User: The target is a NUDIX family hydrolase from Lactobacillaceae.

Target sequence: MATRTQPVELVTMVMVTDPETQRVLVEDKVNVPWKAGHSFPGGHVEVGEPCATAAIREVFEETGLRLSGVTFCGTCEWFDDDRQHRKLGLLYRASNFTGTLKASAEGQLSWLPITALTRENSAASLPEFLQVFTGTASTLVSDSWNGNLRIDD

Starting minibinder: SLEKKIEEMRFLVRKFLAAALRIFEAGKEQGTLDHEWFVKVVKNFIKYLKELADKDGSLRDVYEELKARALEFKEAIKNGDPEKMQEVIDQ

Folding the sequences together gives this model.
Amino acid sequence: MATRTQPVELVTMVMVTDPETQRVLVEDKVNVPWKAGHSFPGGHVEVGEPCATAAIREVFEETGLRLSGVTFCGTCEWFDDDRQHRKLGLLYRASNFTGTLKASAEGQLSWLPITALTRENSAASLPEFLQVFTGTASTLVSDSWNGNLRIDD
Amino acid sequence: SLEKKIEEMRFLVRKFLAAALRIFEAGKEQGTLDHEWFVKVVKNFIKYLKELADKDGSLRDVYEELKARALEFKEAIKNGDPEKMQEVIDQ
């Protein structure tokens, strides 16, 4: 065997649910072209950082909410055209938090019912992410052209 | 399929322009609107569309159509014309 290691870009995504209303927290941004529409908070795992820690940190940084913990739901993978580089997403849900949402001039945070999230108003592959967050699926894998995800269970 | 890629590109443009209008209107209401930032955002989006189209030469015609639509939206931003921005979205 030549090697057991490979480059991986690690990211997290978190569906935060308000347990009193059952609404989920979404954000809208336009400075990332493929994320236009409603999306879930998340971001990169830093070097030496446990993945659940990264999920909690990114939610705080983006939203102001402090999660007391996260529950793992599954994975998504994107590959570059040559299949030499992998982006691995770790998908978590959470419903226990403190704090108040940040005010933001650069984007918008809102609580929406899941039924308000459609393919038309949401970032790419949001319906597929919902399948994982709600327990219907566990793994997503991208098609190579535009990064759209499909269920790969 | 080529038809599915075309549909996805049209869909992506509509989603992007709608999100941009929502943020533009919020900035106008708050008195924090930065027209030059929005112009830059639209230009970057056109660059992304080109990157998708460059992967498949059959997408050239739809790319040119969608680029023209995004440029029309960009001009509406410069003119501060949200009604025109909405018209472009609805095409």

Expert: All structures and binding effects here are computed predictions, not experimental findings.

User: Is the binder with L to V at position 52 better, worse or the same as the starting design?

Expert: About the same, by prediction. In helix 2, L52 rests against the target's W145 and N146, while the shorter valine makes no lasting contact. Binder K55 also leaves W145, which suggests these contacts add little. L52 stays.

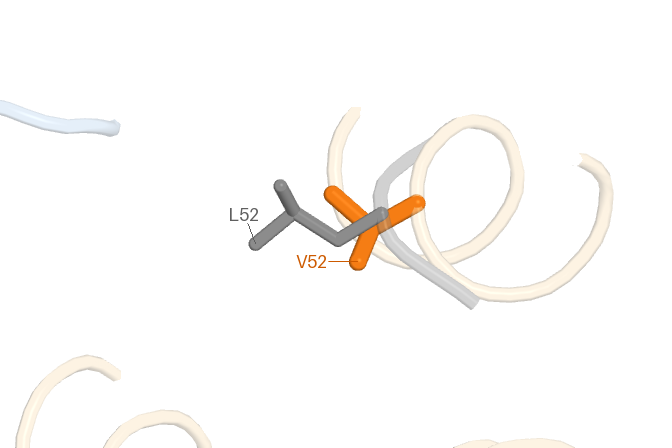
L to V at position 52, with the old binder overlaid on the new pose, the old side chain gray, the new one orange, and no target residue (otherwise blue) near enough to draw. Dashes in these pictures mark polar contacts in a single prediction; some don't hold up in repeat predictions, and the text doesn't count them.

User: What's F to P at position 45 likely to do to binding?

Expert: It is predicted to diminish it greatly. F45 lies against target P33, and the variant has no reliable bound arrangement. Proline lacks a backbone hydrogen bond donor and may disrupt helix 2, so F45 is kept.

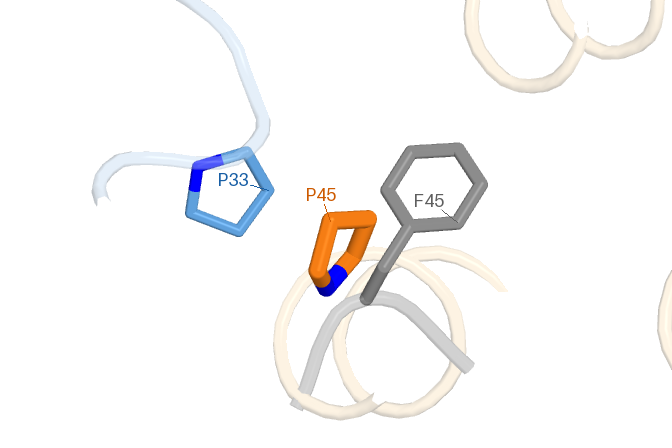
F to P at position 45, overlaid on the earlier pose beside target P33.

User: Suppose Y to I at position 48 is introduced. What happens?

Expert: Little change is predicted. Isoleucine meets the target's P33 and W34 from helix 2 just as tyrosine does, so nonpolar bulk may be enough here. The running best is unchanged.

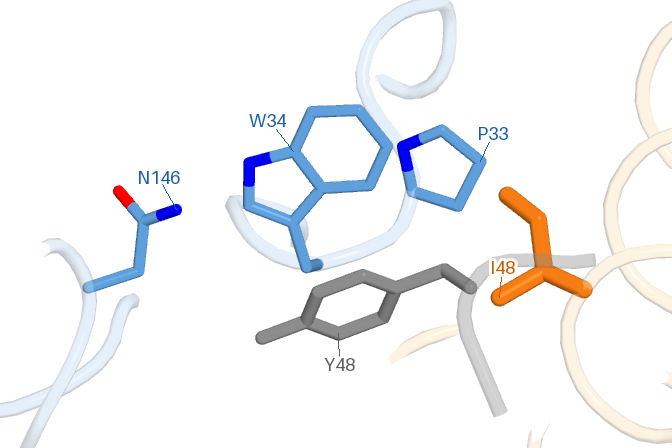
Y to I at position 48, with target P33, W34 and N146.

User: How does R to K at position 22 compare with the running best?

Expert: Worse, in the prediction. R22, in helix 1, forms a salt bridge with target D28. Lysine keeps the charge, yet the variant cannot be placed with confidence. Arginine's longer reach and broader hydrogen bonding group may be needed, and it stays.

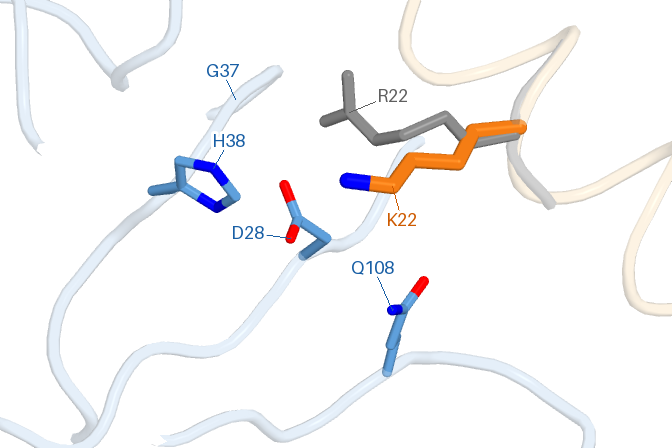
R to K at position 22, overlaid on the earlier pose near target D28, G37, H38 and Q108.

User: What's E to V at position 8 likely to do?

Expert: Sharply reduce predicted binding. E8, in helix 1, only grazes the target's W145, N146 and N148, so its contacts don't explain why the valine variant finds no dependable pose. The mutation is dropped.

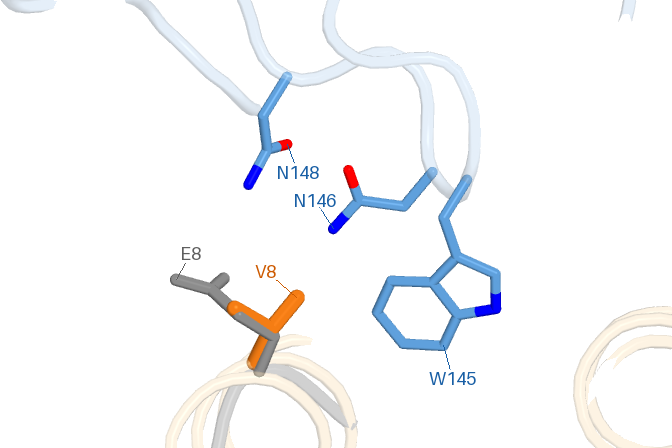
E to V at position 8, overlaid on the earlier pose near target W145, N146 and N148.

User: Suppose the mutation is K to F at position 15. What happens?

Expert: Binding is expected to weaken greatly. From helix 1, K15 lies along target E120 and hydrogen bonds to the backbone of target S122. A rigid phenyl ring cannot make that bond, which may be why no convincing complex emerges. K15 remains.

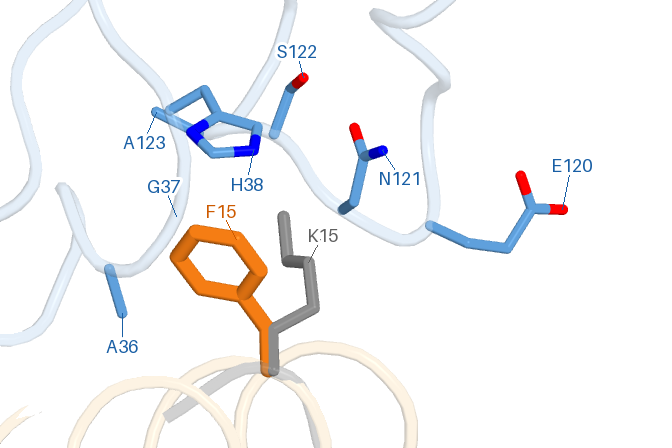
K to F at position 15, overlaid on the earlier pose near target A36 to H38 and E120 to A123.

User: Is G to K at position 27 better, worse or the same?

Expert: Better, by prediction. G27, in helix 1, has no stable contact, whereas lysine reaches a target loop and hydrogen bonds to the backbone of S104 and G107. Its amine suits backbone carbonyls and plausibly adds an anchor. Binder L52 and K55 lose contact with target W145, yet this becomes the running best.

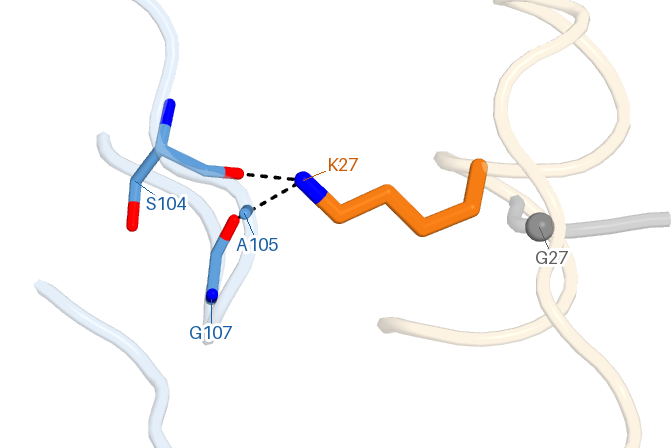
G to K at position 27, with target S104, A105 and G107.

User: What's N to D at position 44 likely to do?

Expert: Next to nothing is predicted. N44, in helix 2, only brushes the target's N31 and P33, and aspartate holds no steady contact. The position seems peripheral, and N44 stays.

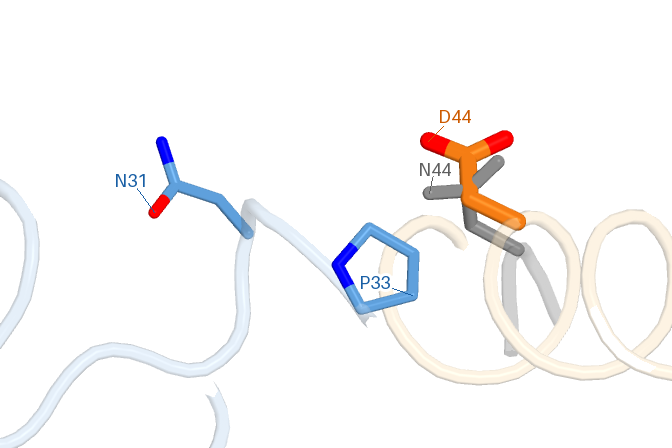
N to D at position 44, with target N31 and P33.

User: Suppose R to E at position 22 is introduced. What happens?

Expert: Predicted binding falls steeply. In the running best, R22 pairs with target D28 and leans on target H38. Glutamate would put a negative charge near D28, and that repulsion may explain the lack of a credible pose. R22 is retained.

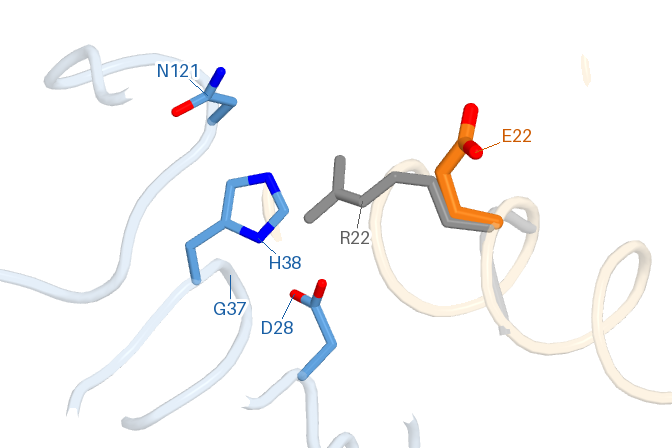
R to E at position 22, overlaid on the earlier pose near target D28, G37, H38 and N121.

User: How does V to Q at position 41 compare with the running best?

Expert: It is predicted to be better. V41, in helix 2, touches target V30. Glutamine keeps that contact and extends to N31, so its length and polar tip may suit this target loop. Q41 is carried forward with K27.

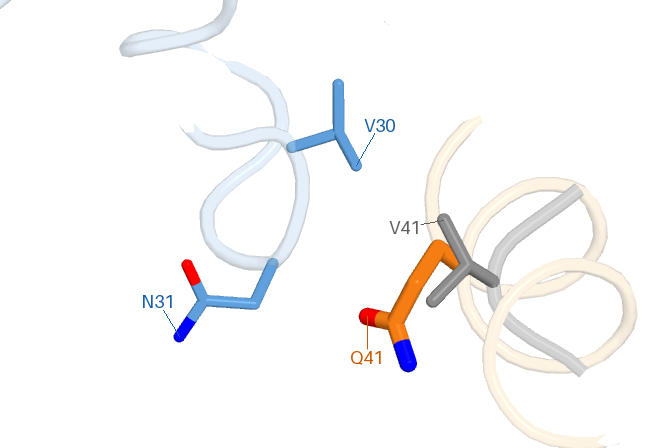
V to Q at position 41, with target V30 and N31.

User: What's A to S at position 26 likely to do?

Expert: Greatly diminish predicted binding. A26, in helix 1, sits against target Q108, and the serine variant has no trustworthy placement. A hydroxyl may be poorly accommodated there, or serine may make the helix less stable. Alanine stays.

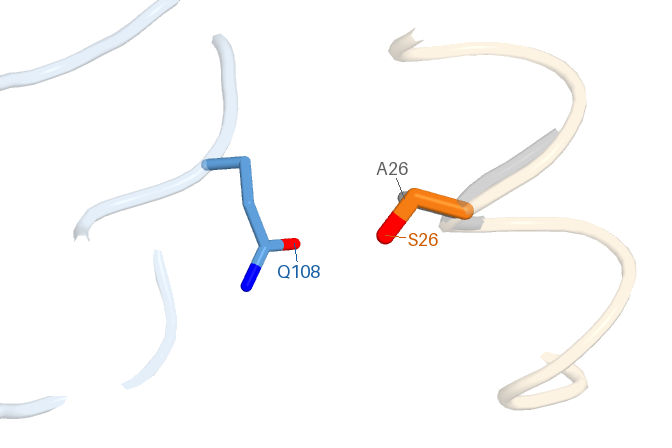
A to S at position 26, overlaid on the earlier pose beside target Q108.

User: Suppose a trial makes A to Y at position 19. What happens?

Expert: Binding is expected to weaken. A19, in helix 1, skims the target's D28, V30, A36 and G37. Tyrosine hydrogen bonds to D28 and presses against the others, but binder F16 loses target V30 and A36, and binder K15 loses its packing against target S122. The ring seems to gain contacts at its neighbours' expense, so A19 is kept.

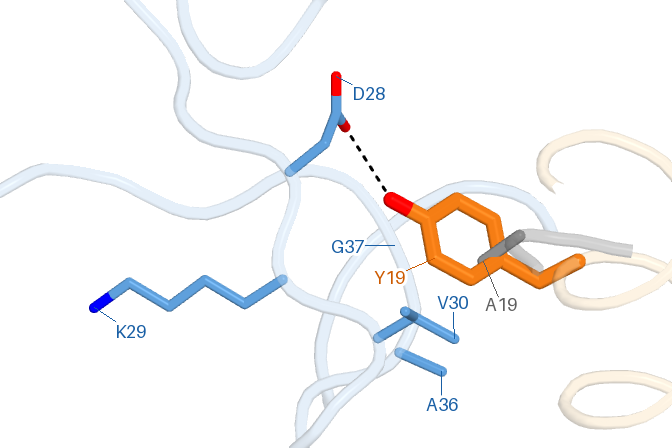
A to Y at position 19, with target D28, K29, V30, A36 and G37.

User: Is K to Y at position 5 better, worse or the same?

Expert: About the same, by prediction. K5, in helix 1, touches target W145 in the starting design but has no persistent contact in the running best. Tyrosine gains none either and is not adopted.

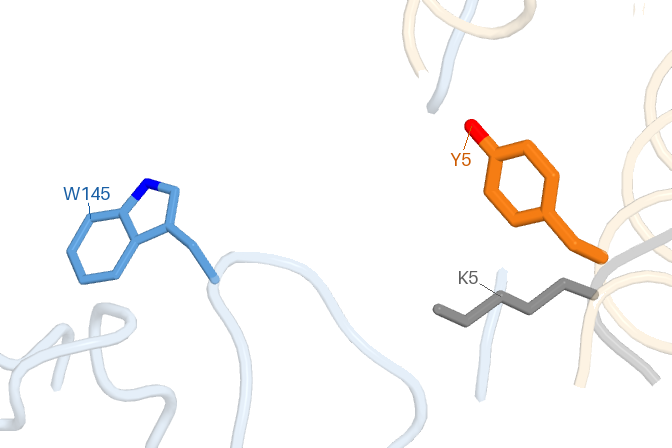
K to Y at position 5, with target W145.

User: What's Y to F at position 48 likely to do?

Expert: Leave predicted binding much as it is. Both rings rest on the target's P33 and W34, so the hydroxyl looks dispensable. Binder R22 loses a hydrogen bond to the backbone of target N121 at no evident cost. Y48 stays.

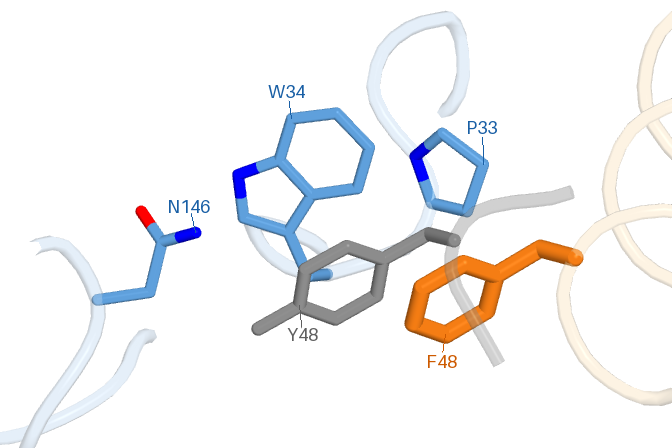
Y to F at position 48, with target P33, W34 and N146.

User: Suppose A to L at position 19 is introduced. What happens?

Expert: Modelled binding weakens greatly. Alanine fits lightly against the target's D28, V30, A36 and G37, while leucine yields no reliable complex. Together with the tyrosine trial, this suggests too little room for a large side chain. A19 remains.

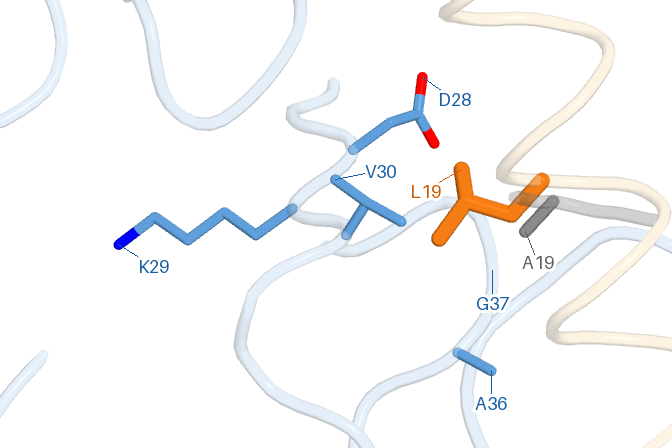
A to L at position 19, overlaid on the earlier pose near target D28, K29, V30, A36 and G37.

User: Is F to L at position 45 better, worse or the same as the running best?

Expert: Far better, by prediction. Leucine only grazes target P33, where phenylalanine makes firm contact, but binder F16 now reaches P33 and binder L12 meets target W34. The smaller side chain may let helix 1 settle against this loop while, unlike proline, preserving helix 2. Binder K15 loses its packing against target S122, though it still hydrogen bonds there, and binder Q41 leaves target N31. L45 is adopted.

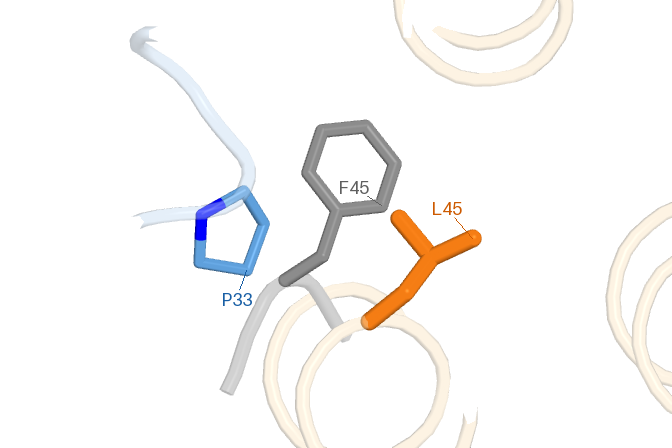
F to L at position 45, with target P33.

User: Which design is best overall?

Expert: The one combining G to K at position 27, V to Q at position 41 and F to L at position 45. It is predicted to bind far better than the start, and its interface is modelled with confidence.

Final sequence: SLEKKIEEMRFLVRKFLAAALRIFEAKKEQGTLDHEWFVKQVKNLIKYLKELADKDGSLRDVYEELKARALEFKEAIKNGDPEKMQEVIDQ

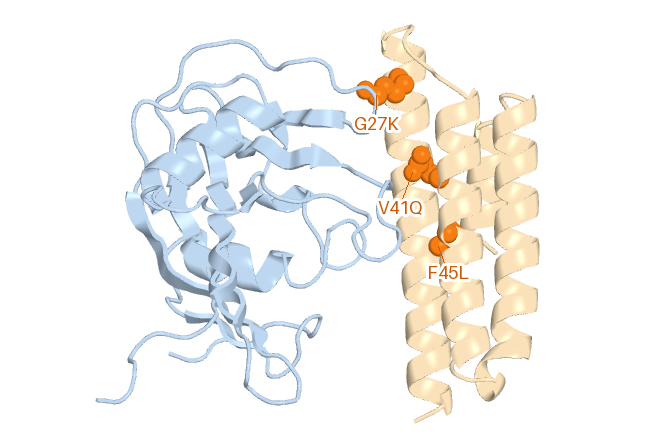
The whole final complex, with the target pale blue, the binder pale orange and the side chains that differ from the start as orange spheres.

User: What does this target want from a binder?

Expert: The predictions favor polar anchors along helix 1: arginine at 22 for target D28, lysine at 15 for target E120 and the S122 backbone, and lysine at 27 for the backbone of target S104 and G107. Between them, they favor alanine at 19 and 26.

They also favor mostly nonpolar cover for the target's V30, P33 and W34, supplied by binder L12, F16, I23, W37 and position 48, where tyrosine, phenylalanine and isoleucine fare alike. Glutamine is preferred to valine at 41, although its contact with target N31 does not last, and leucine to phenylalanine at 45. Binder F11 meets target R119 and E120, and binder Q30 hydrogen bonds to target Q108, but like L12, F16, I23 and W37, they are untested by mutation.

The mutations tried at binder positions 5, 44 and 52 matter little. The predictions argue against bulk at 19, lysine or glutamate at 22, phenylalanine at 15, serine at 26 and proline at 45. They also favor glutamate over valine at 8, even though that residue scarcely meets the target.